# Mutational analysis of a nanobody designed against a response regulator

The target was a response regulator transcription factor from the Terrabacteria group.

Target sequence: MGADEYLTKPCRKDRLLARVSNILKRYEGRTNLIEGPDFLLDQQTYTLYIHNTSVVLPKNQGKLLVALLSGGDALVTTEQLCIALWGTTEYIDENALQVNLTRLKKTMSGLEMKQRIVAVRGMGYRLETGVAP

Starting nanobody, numbered sequentially rather than by an antibody scheme: QVQLVESGGGLVQPGGSLRLSCVASGFSIRNFWMNWFRQAPGKEREFVAGVLIALDVSYYADSVKGRFTVSRDDAKNTVYLQMNSLKPEDTGVYYCKRGGRFYDGILWGQGTQVTVSS

All structures and outcomes described here were computed, not measured.

## 1. Leu52Tyr and Val57Tyr

In the binder's CDR2, Leu52 rested on target Ala67 and Val57 on target Ile83. Applied to the starting design, the initial reference, Leu52Tyr and Val57Tyr were predicted to disfavor binding strongly. No reliable pose emerged. Two aromatic rings may have been too bulky for helical surfaces that accommodated smaller aliphatic groups.

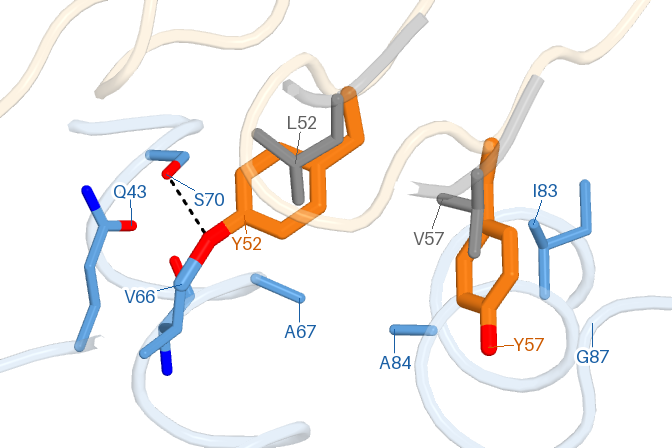
Leu52Tyr and Val57Tyr near target Ala67, Ser70 and Ile83, with old side chains gray, new ones orange and target residues blue. Dashes in these pictures mark polar contacts in a single prediction; the discussion ignores those that don't recur across predictions.

## 2. Tyr59Lys and Gly100Leu

Tyr59 of CDR2 hydrogen-bonded to target Gln80 and lay against it and Ile83, while Gly100 of CDR3 bonded backbone to backbone with target Gly72. The Tyr59Lys and Gly100Leu candidate, set against the reference, was modelled as a much weaker binder. It could not be placed confidently, perhaps because lysine lacked the ring's packing surface or leucine restricted the loop.

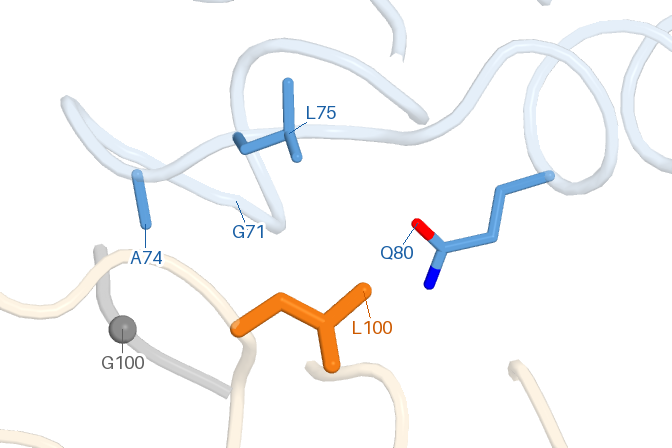
Gly100Leu, laid onto the earlier pose, near target Gly71, Ala74, Leu75 and Gln80.

## 3. Arg30Asn and Leu55Tyr

Arg30 of CDR1 grazed target Thr31, Asn32 and Gln43, and Leu55 of CDR2 nestled against target Lys63, Val66 and Ala84. With Arg30Asn and Leu55Tyr made, binding was expected to be far poorer than in the reference. The complex had no dependable arrangement. Crowding by tyrosine was plausible, although neither mutation was tested alone.

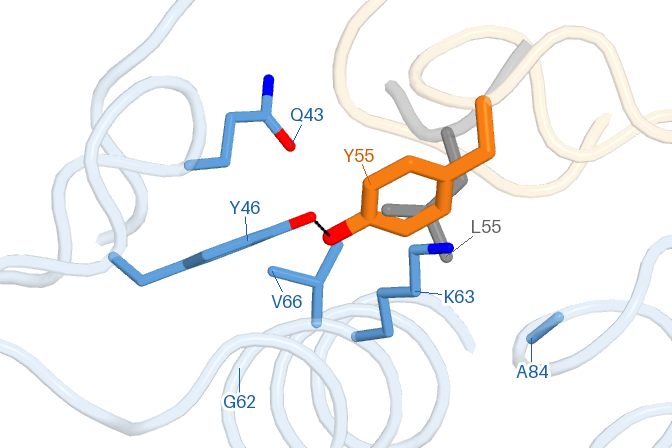
Leu55Tyr among target Tyr46, Lys63, Val66 and Ala84.

## 4. Phe32Asn and Phe102Leu

Phe32 of CDR1 only brushed target Ser70, whereas Phe102 of CDR3 packed against target Pro37, Leu69, Gln115 and Leu127. In terms of predicted binding, Phe32Asn and Phe102Leu made the binder superior to the reference, which this candidate replaced.

The pose shifted. Asn32 remained marginal, Leu102 met target Thr77, and binder Arg101 exchanged packing on target Ser70 for a salt bridge with Glu79. That charge pairing may have outweighed the loss of binder Gly100's backbone bond, but neither mutation could be credited separately.

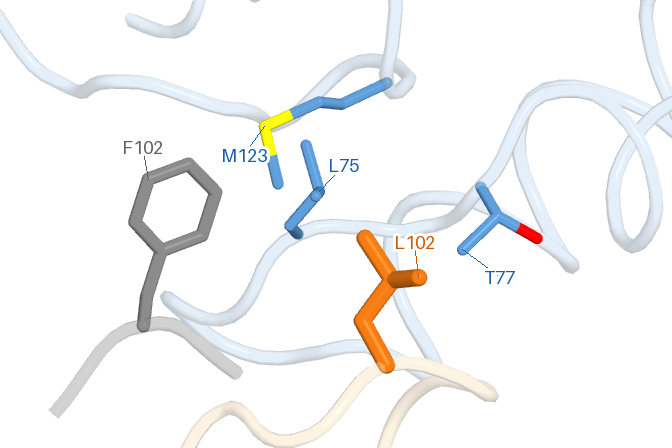
Phe102Leu near target Leu75, Thr77 and Met123, with the old binder laid onto the new pose.

## 5. Asn32Asp and Ala54Gln

Binder Asn32 lightly touched target Ser70, as Ala54 of CDR2 did target Gln43 and Val66. Compared with the reference, Asn32Asp with Ala54Gln was predicted to reduce affinity sharply. No trustworthy pose was found. Either a new charge or a longer side chain might have been hard to accommodate so near the target.

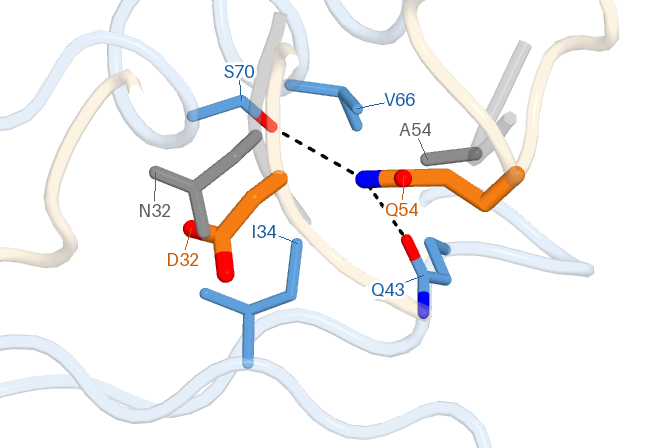
Ala54Gln and Asn32Asp near target Ile34, Gln43, Val66 and Ser70.

## 6. Arg30His and Leu52Thr

Binder Arg30 now packed against target Thr31 and hydrogen-bonded to its side chain and backbone, while Leu52 covered target Ala67 and Ser70. Arg30His with Leu52Thr was computed to be highly unfavorable for binding relative to the reference. The binder's placement became uncertain, possibly because histidine lacked arginine's reach or threonine offered too little nonpolar surface.

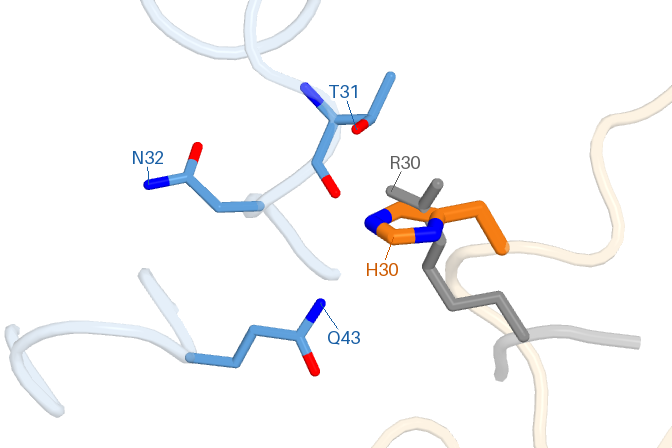
Arg30His beside target Thr31, Asn32 and Gln43.

## 7. Gly99Ile

Gly99 of CDR3 made only glancing contact with target Gln80. Applied to the reference, Gly99Ile favored predicted binding and was carried forward.

The pose moved again, leaving Ile99 loosely against target Ser70, Gly71, Leu75 and Gln80. Binder Arg101 lost its salt bridge, and Leu102 left target Thr77. These contacts did not explain the gain, though a branched residue may have stiffened the loop.

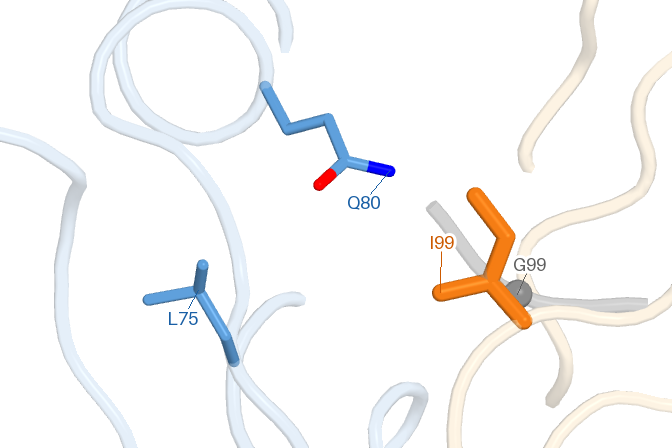
Gly99Ile near target Leu75 and Gln80, with the old binder laid onto the new pose.

## 8. Leu102Phe and Ile106Pro

In CDR3, Leu102 now leaned on target Asp73, and Ile106 had no persistent target contact. The Leu102Phe and Ile106Pro candidate, set against the reference, was a stronger binder in the prediction and became the new reference.

The restored ring spread over target Leu69, Gly72, Asp73 and Leu127, and binder Tyr59 gained packing against target Gln80. Pro106 made no steady contact. Broader packing, a loop constrained by proline, or both could have been responsible.

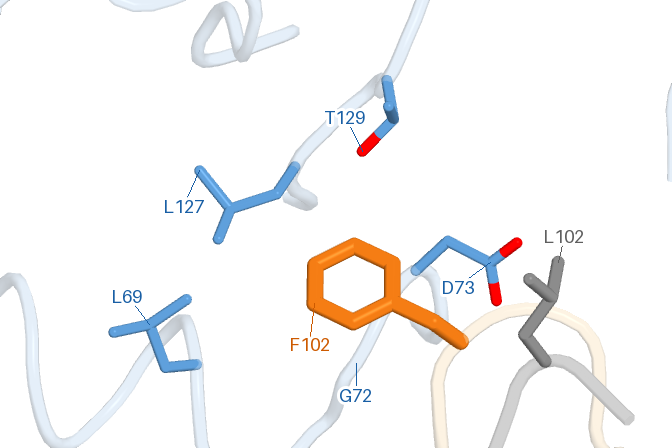
Leu102Phe near target Leu69, Gly72, Asp73 and Leu127, with the old binder laid onto the new pose.

## 9. Trp33Gln and Tyr59Thr

Trp33 of CDR1 hydrogen-bonded to the backbone of target Ala67 and lay across target Ala67, Ser70, Val76 and Gln80. Binder Tyr59 engaged target Gln80 and Ile83. With Trp33Gln and Tyr59Thr made, binding was expected to be much poorer than in the reference. No convincing complex formed, probably because small polar groups could not replace the aromatic surfaces.

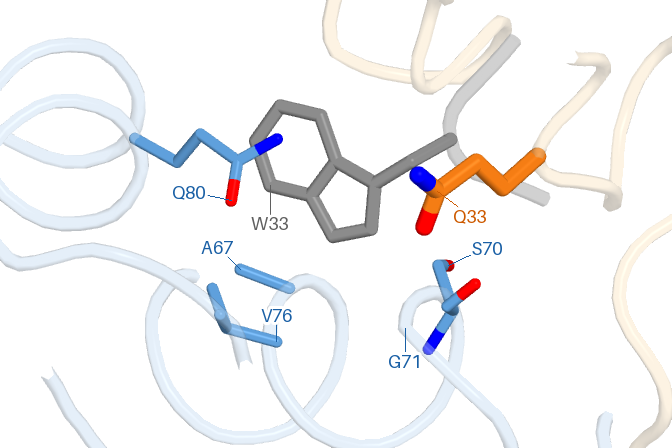
Trp33Gln facing target Ala67, Ser70, Val76 and Gln80.

## 10. Tyr103Thr

Tyr103 of CDR3 just reached target Asp73. In terms of modelled binding, Tyr103Thr made the binder inferior to the reference. Thr103 had no lasting contact, and binder Tyr59, Ile99 and Phe102 lost their packing against target Gln80, Gly71 and Leu127, respectively. Tyrosine may therefore have helped indirectly, by supporting the loop's shape.

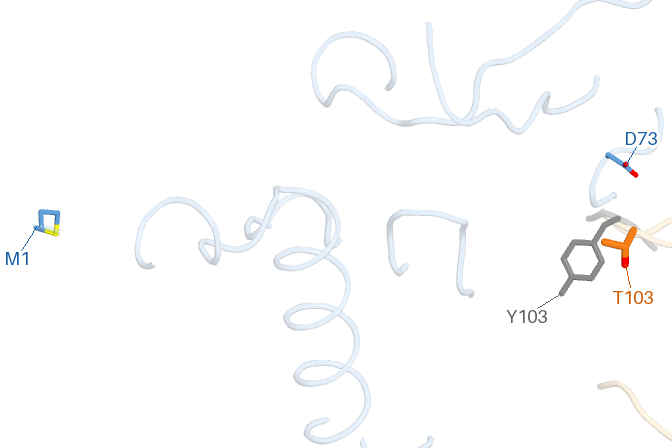
Tyr103Thr near target Met1 and Asp73.

## 11. Ala54Tyr and Phe102Tyr

Binder Ala54 skimmed target Gln43 and Val66, while Phe102 covered target Leu69, Gly72, Asp73 and Leu127. Compared with the reference, Ala54Tyr with Phe102Tyr was predicted to reduce affinity greatly. The pose was unresolved, as when glutamine occupied position 54. This suggested limited room there, although the added hydroxyl at 102 could also have interfered.

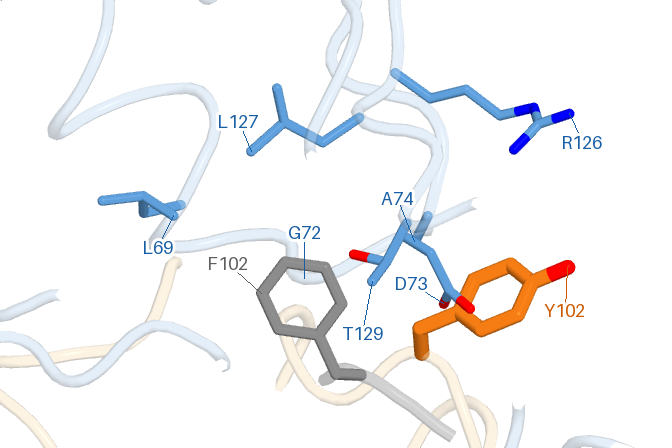
Phe102Tyr, laid onto the earlier pose, near target Leu69, Gly72, Asp73 and Leu127.

## 12. Arg101Gly and Phe102Met

Binder Arg101 lay loosely along target Gly71, Gly72 and Asp73, and Phe102 still occupied its patch around target Leu69 and Leu127. Arg101Gly with Phe102Met was computed to be favorable for binding, and both mutations entered the reference.

Met102 held no steady contact, but the Gly101 backbone hydrogen-bonded to both backbone and side chain of target Asp73. The backbone of binder Gly105 also bonded to that aspartate, Ile99 gained packing against target Ala74, and Trp33 added a main-chain bond with target Ser70. Glycine's flexibility may have let the two loops approach closely, though its effect was not separated here from methionine's.

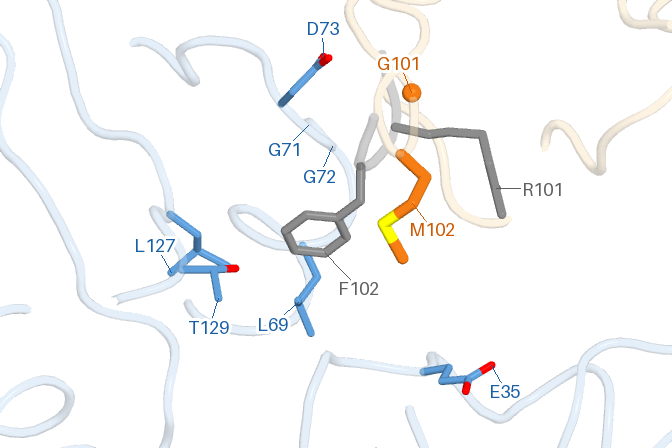
Phe102Met and Arg101Gly near target Leu69, Gly72, Asp73 and Leu127.

## 13. Leu52Asp

Binder Leu52 sat against Ala67 and Ser70 on a target helix. Applied to the reference, Leu52Asp strongly disfavored predicted binding. No credible pose remained. Aspartate presumably removed nonpolar packing and introduced a charge that was costly to bury.

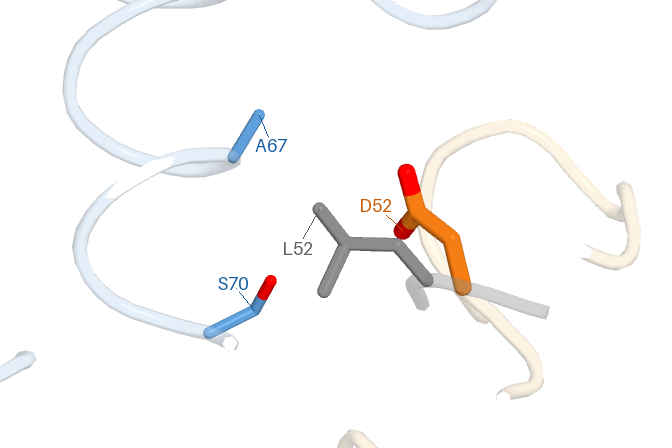
Leu52Asp opposite target Ala67 and Ser70.

## 14. Trp33Pro

Binder Trp33 now bonded to the backbones of target Ala67 and Ser70, besides packing against them, Val76 and Gln80. The Trp33Pro candidate, set against the reference, was modelled as a far weaker binder. It found no dependable placement, consistent with proline lacking both the indole ring and a backbone amide hydrogen.

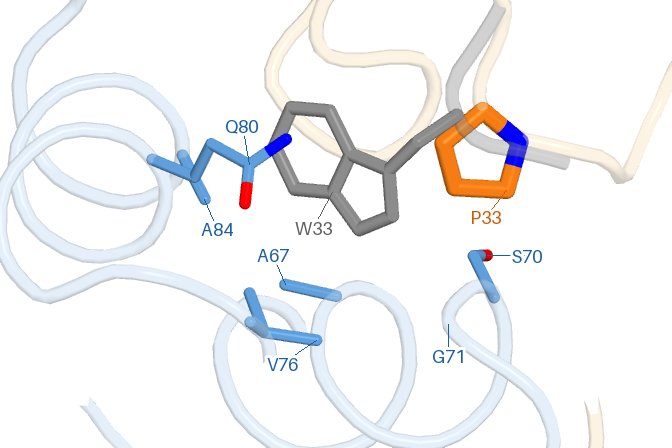
Trp33Pro, laid onto the earlier pose, near target Ala67, Ser70, Val76 and Gln80.

## 15. Asn35Ser and Ile99His

Asn35 of CDR1 grazed target Gln80, and binder Ile99 rested on target Gly71 and Ala74. With Asn35Ser and Ile99His made, binding was expected to be much poorer than in the reference. Ser35 made no steady contact, His99 only brushed target Leu75 and Gln80, and binder Gly101 and Gly105 lost their bonds to target Asp73. Isoleucine may have been positioning CDR3, although a contribution from Asn35Ser could not be excluded.

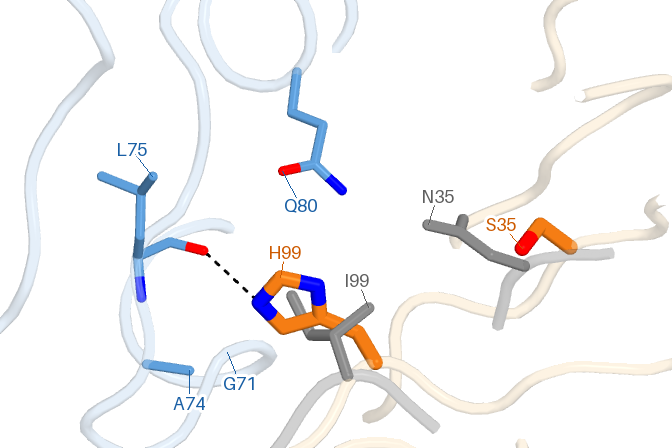
Ile99His and Asn35Ser near target Gly71, Ala74, Leu75 and Gln80.

## 16. Gly101Ser

Binder Gly101 held target Asp73 through backbone hydrogen bonds. In terms of predicted binding, Gly101Ser made the binder inferior to the reference.

Ser101 merely skirted target Gly71, Gly72 and Asp73. Binder Met102 gained packing against target Pro37, but the contacts that Trp33, Ile99 and Gly105 had acquired in candidate 12 disappeared. Even a small side chain apparently hindered the close approach that glycine allowed.

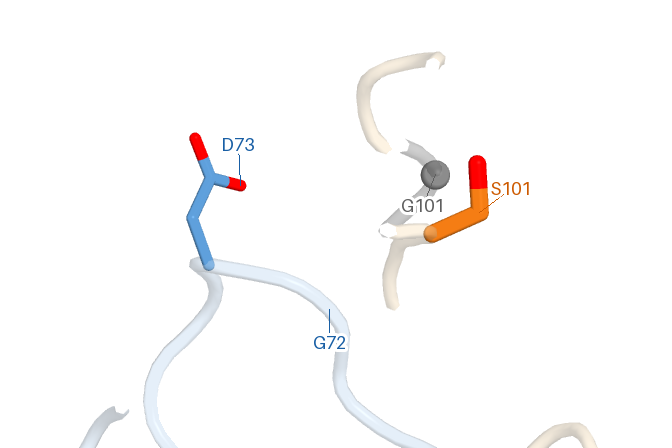
Gly101Ser beside target Gly72 and Asp73.

## 17. Trp33Asn and Asp104His

Binder Trp33 spanned target Ala67, Ser70, Val76 and Gln80, whereas Asp104 of CDR3 scarcely met target Asp73. Compared with the reference, Trp33Asn with Asp104His was predicted to reduce affinity severely. No reliable complex was obtained. Loss of the indole was the likelier cause, given the other replacements at position 33, but Asp104His was never tested alone.

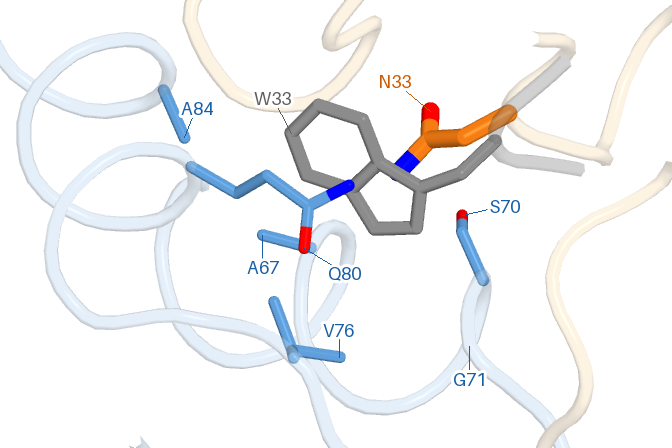
Trp33Asn, laid onto the earlier pose, near target Ala67, Ser70, Val76 and Gln80.

## The final design and the target's preferences

Candidate 12 was the best design overall, with predicted binding far better than at the start. It carried Phe32Asn, Gly99Ile, Arg101Gly, Phe102Met and Ile106Pro, and its interface was modelled with confidence.

Final sequence: QVQLVESGGGLVQPGGSLRLSCVASGFSIRNNWMNWFRQAPGKEREFVAGVLIALDVSYYADSVKGRFTVSRDDAKNTVYLQMNSLKPEDTGVYYCKRIGGMYDGPLWGQGTQVTVSS

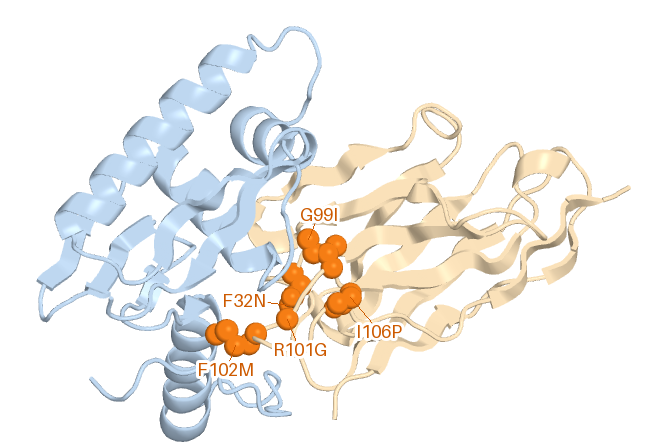
The whole final complex, with the target pale blue, the binder pale orange and side chains that differ from the start as orange spheres.

Against the target's helices, the predictions favored a closely fitted, largely nonpolar surface. Binder Trp33 supplied broad packing and hydrogen bonds to the target backbone. Leu52 and Leu55 provided medium-sized aliphatic groups around target Ala67, while Val57 and Tyr59 covered target Ile83. Binder Asn31 added hydrogen bonds to target Gln43 and Ser70.

At the target loop around Asp73, they favored a close approach by the CDR3 backbone, with isoleucine at 99, glycine at 101 and a further backbone bond from Gly105. Tyrosine was preferred to threonine at 103 despite little direct contact. Position 102 appeared more permissive, since leucine, phenylalanine and methionine each occurred in an improved candidate.

The clearest things to avoid, by these predictions, were loss of the binder's Trp33, a negative charge at 52 and a side chain at 101. Bulkier residues at 52, 54, 55 or 57, replacement of Arg30 or Tyr59, and histidine at 99 were also disfavored, though only on the evidence of paired mutations.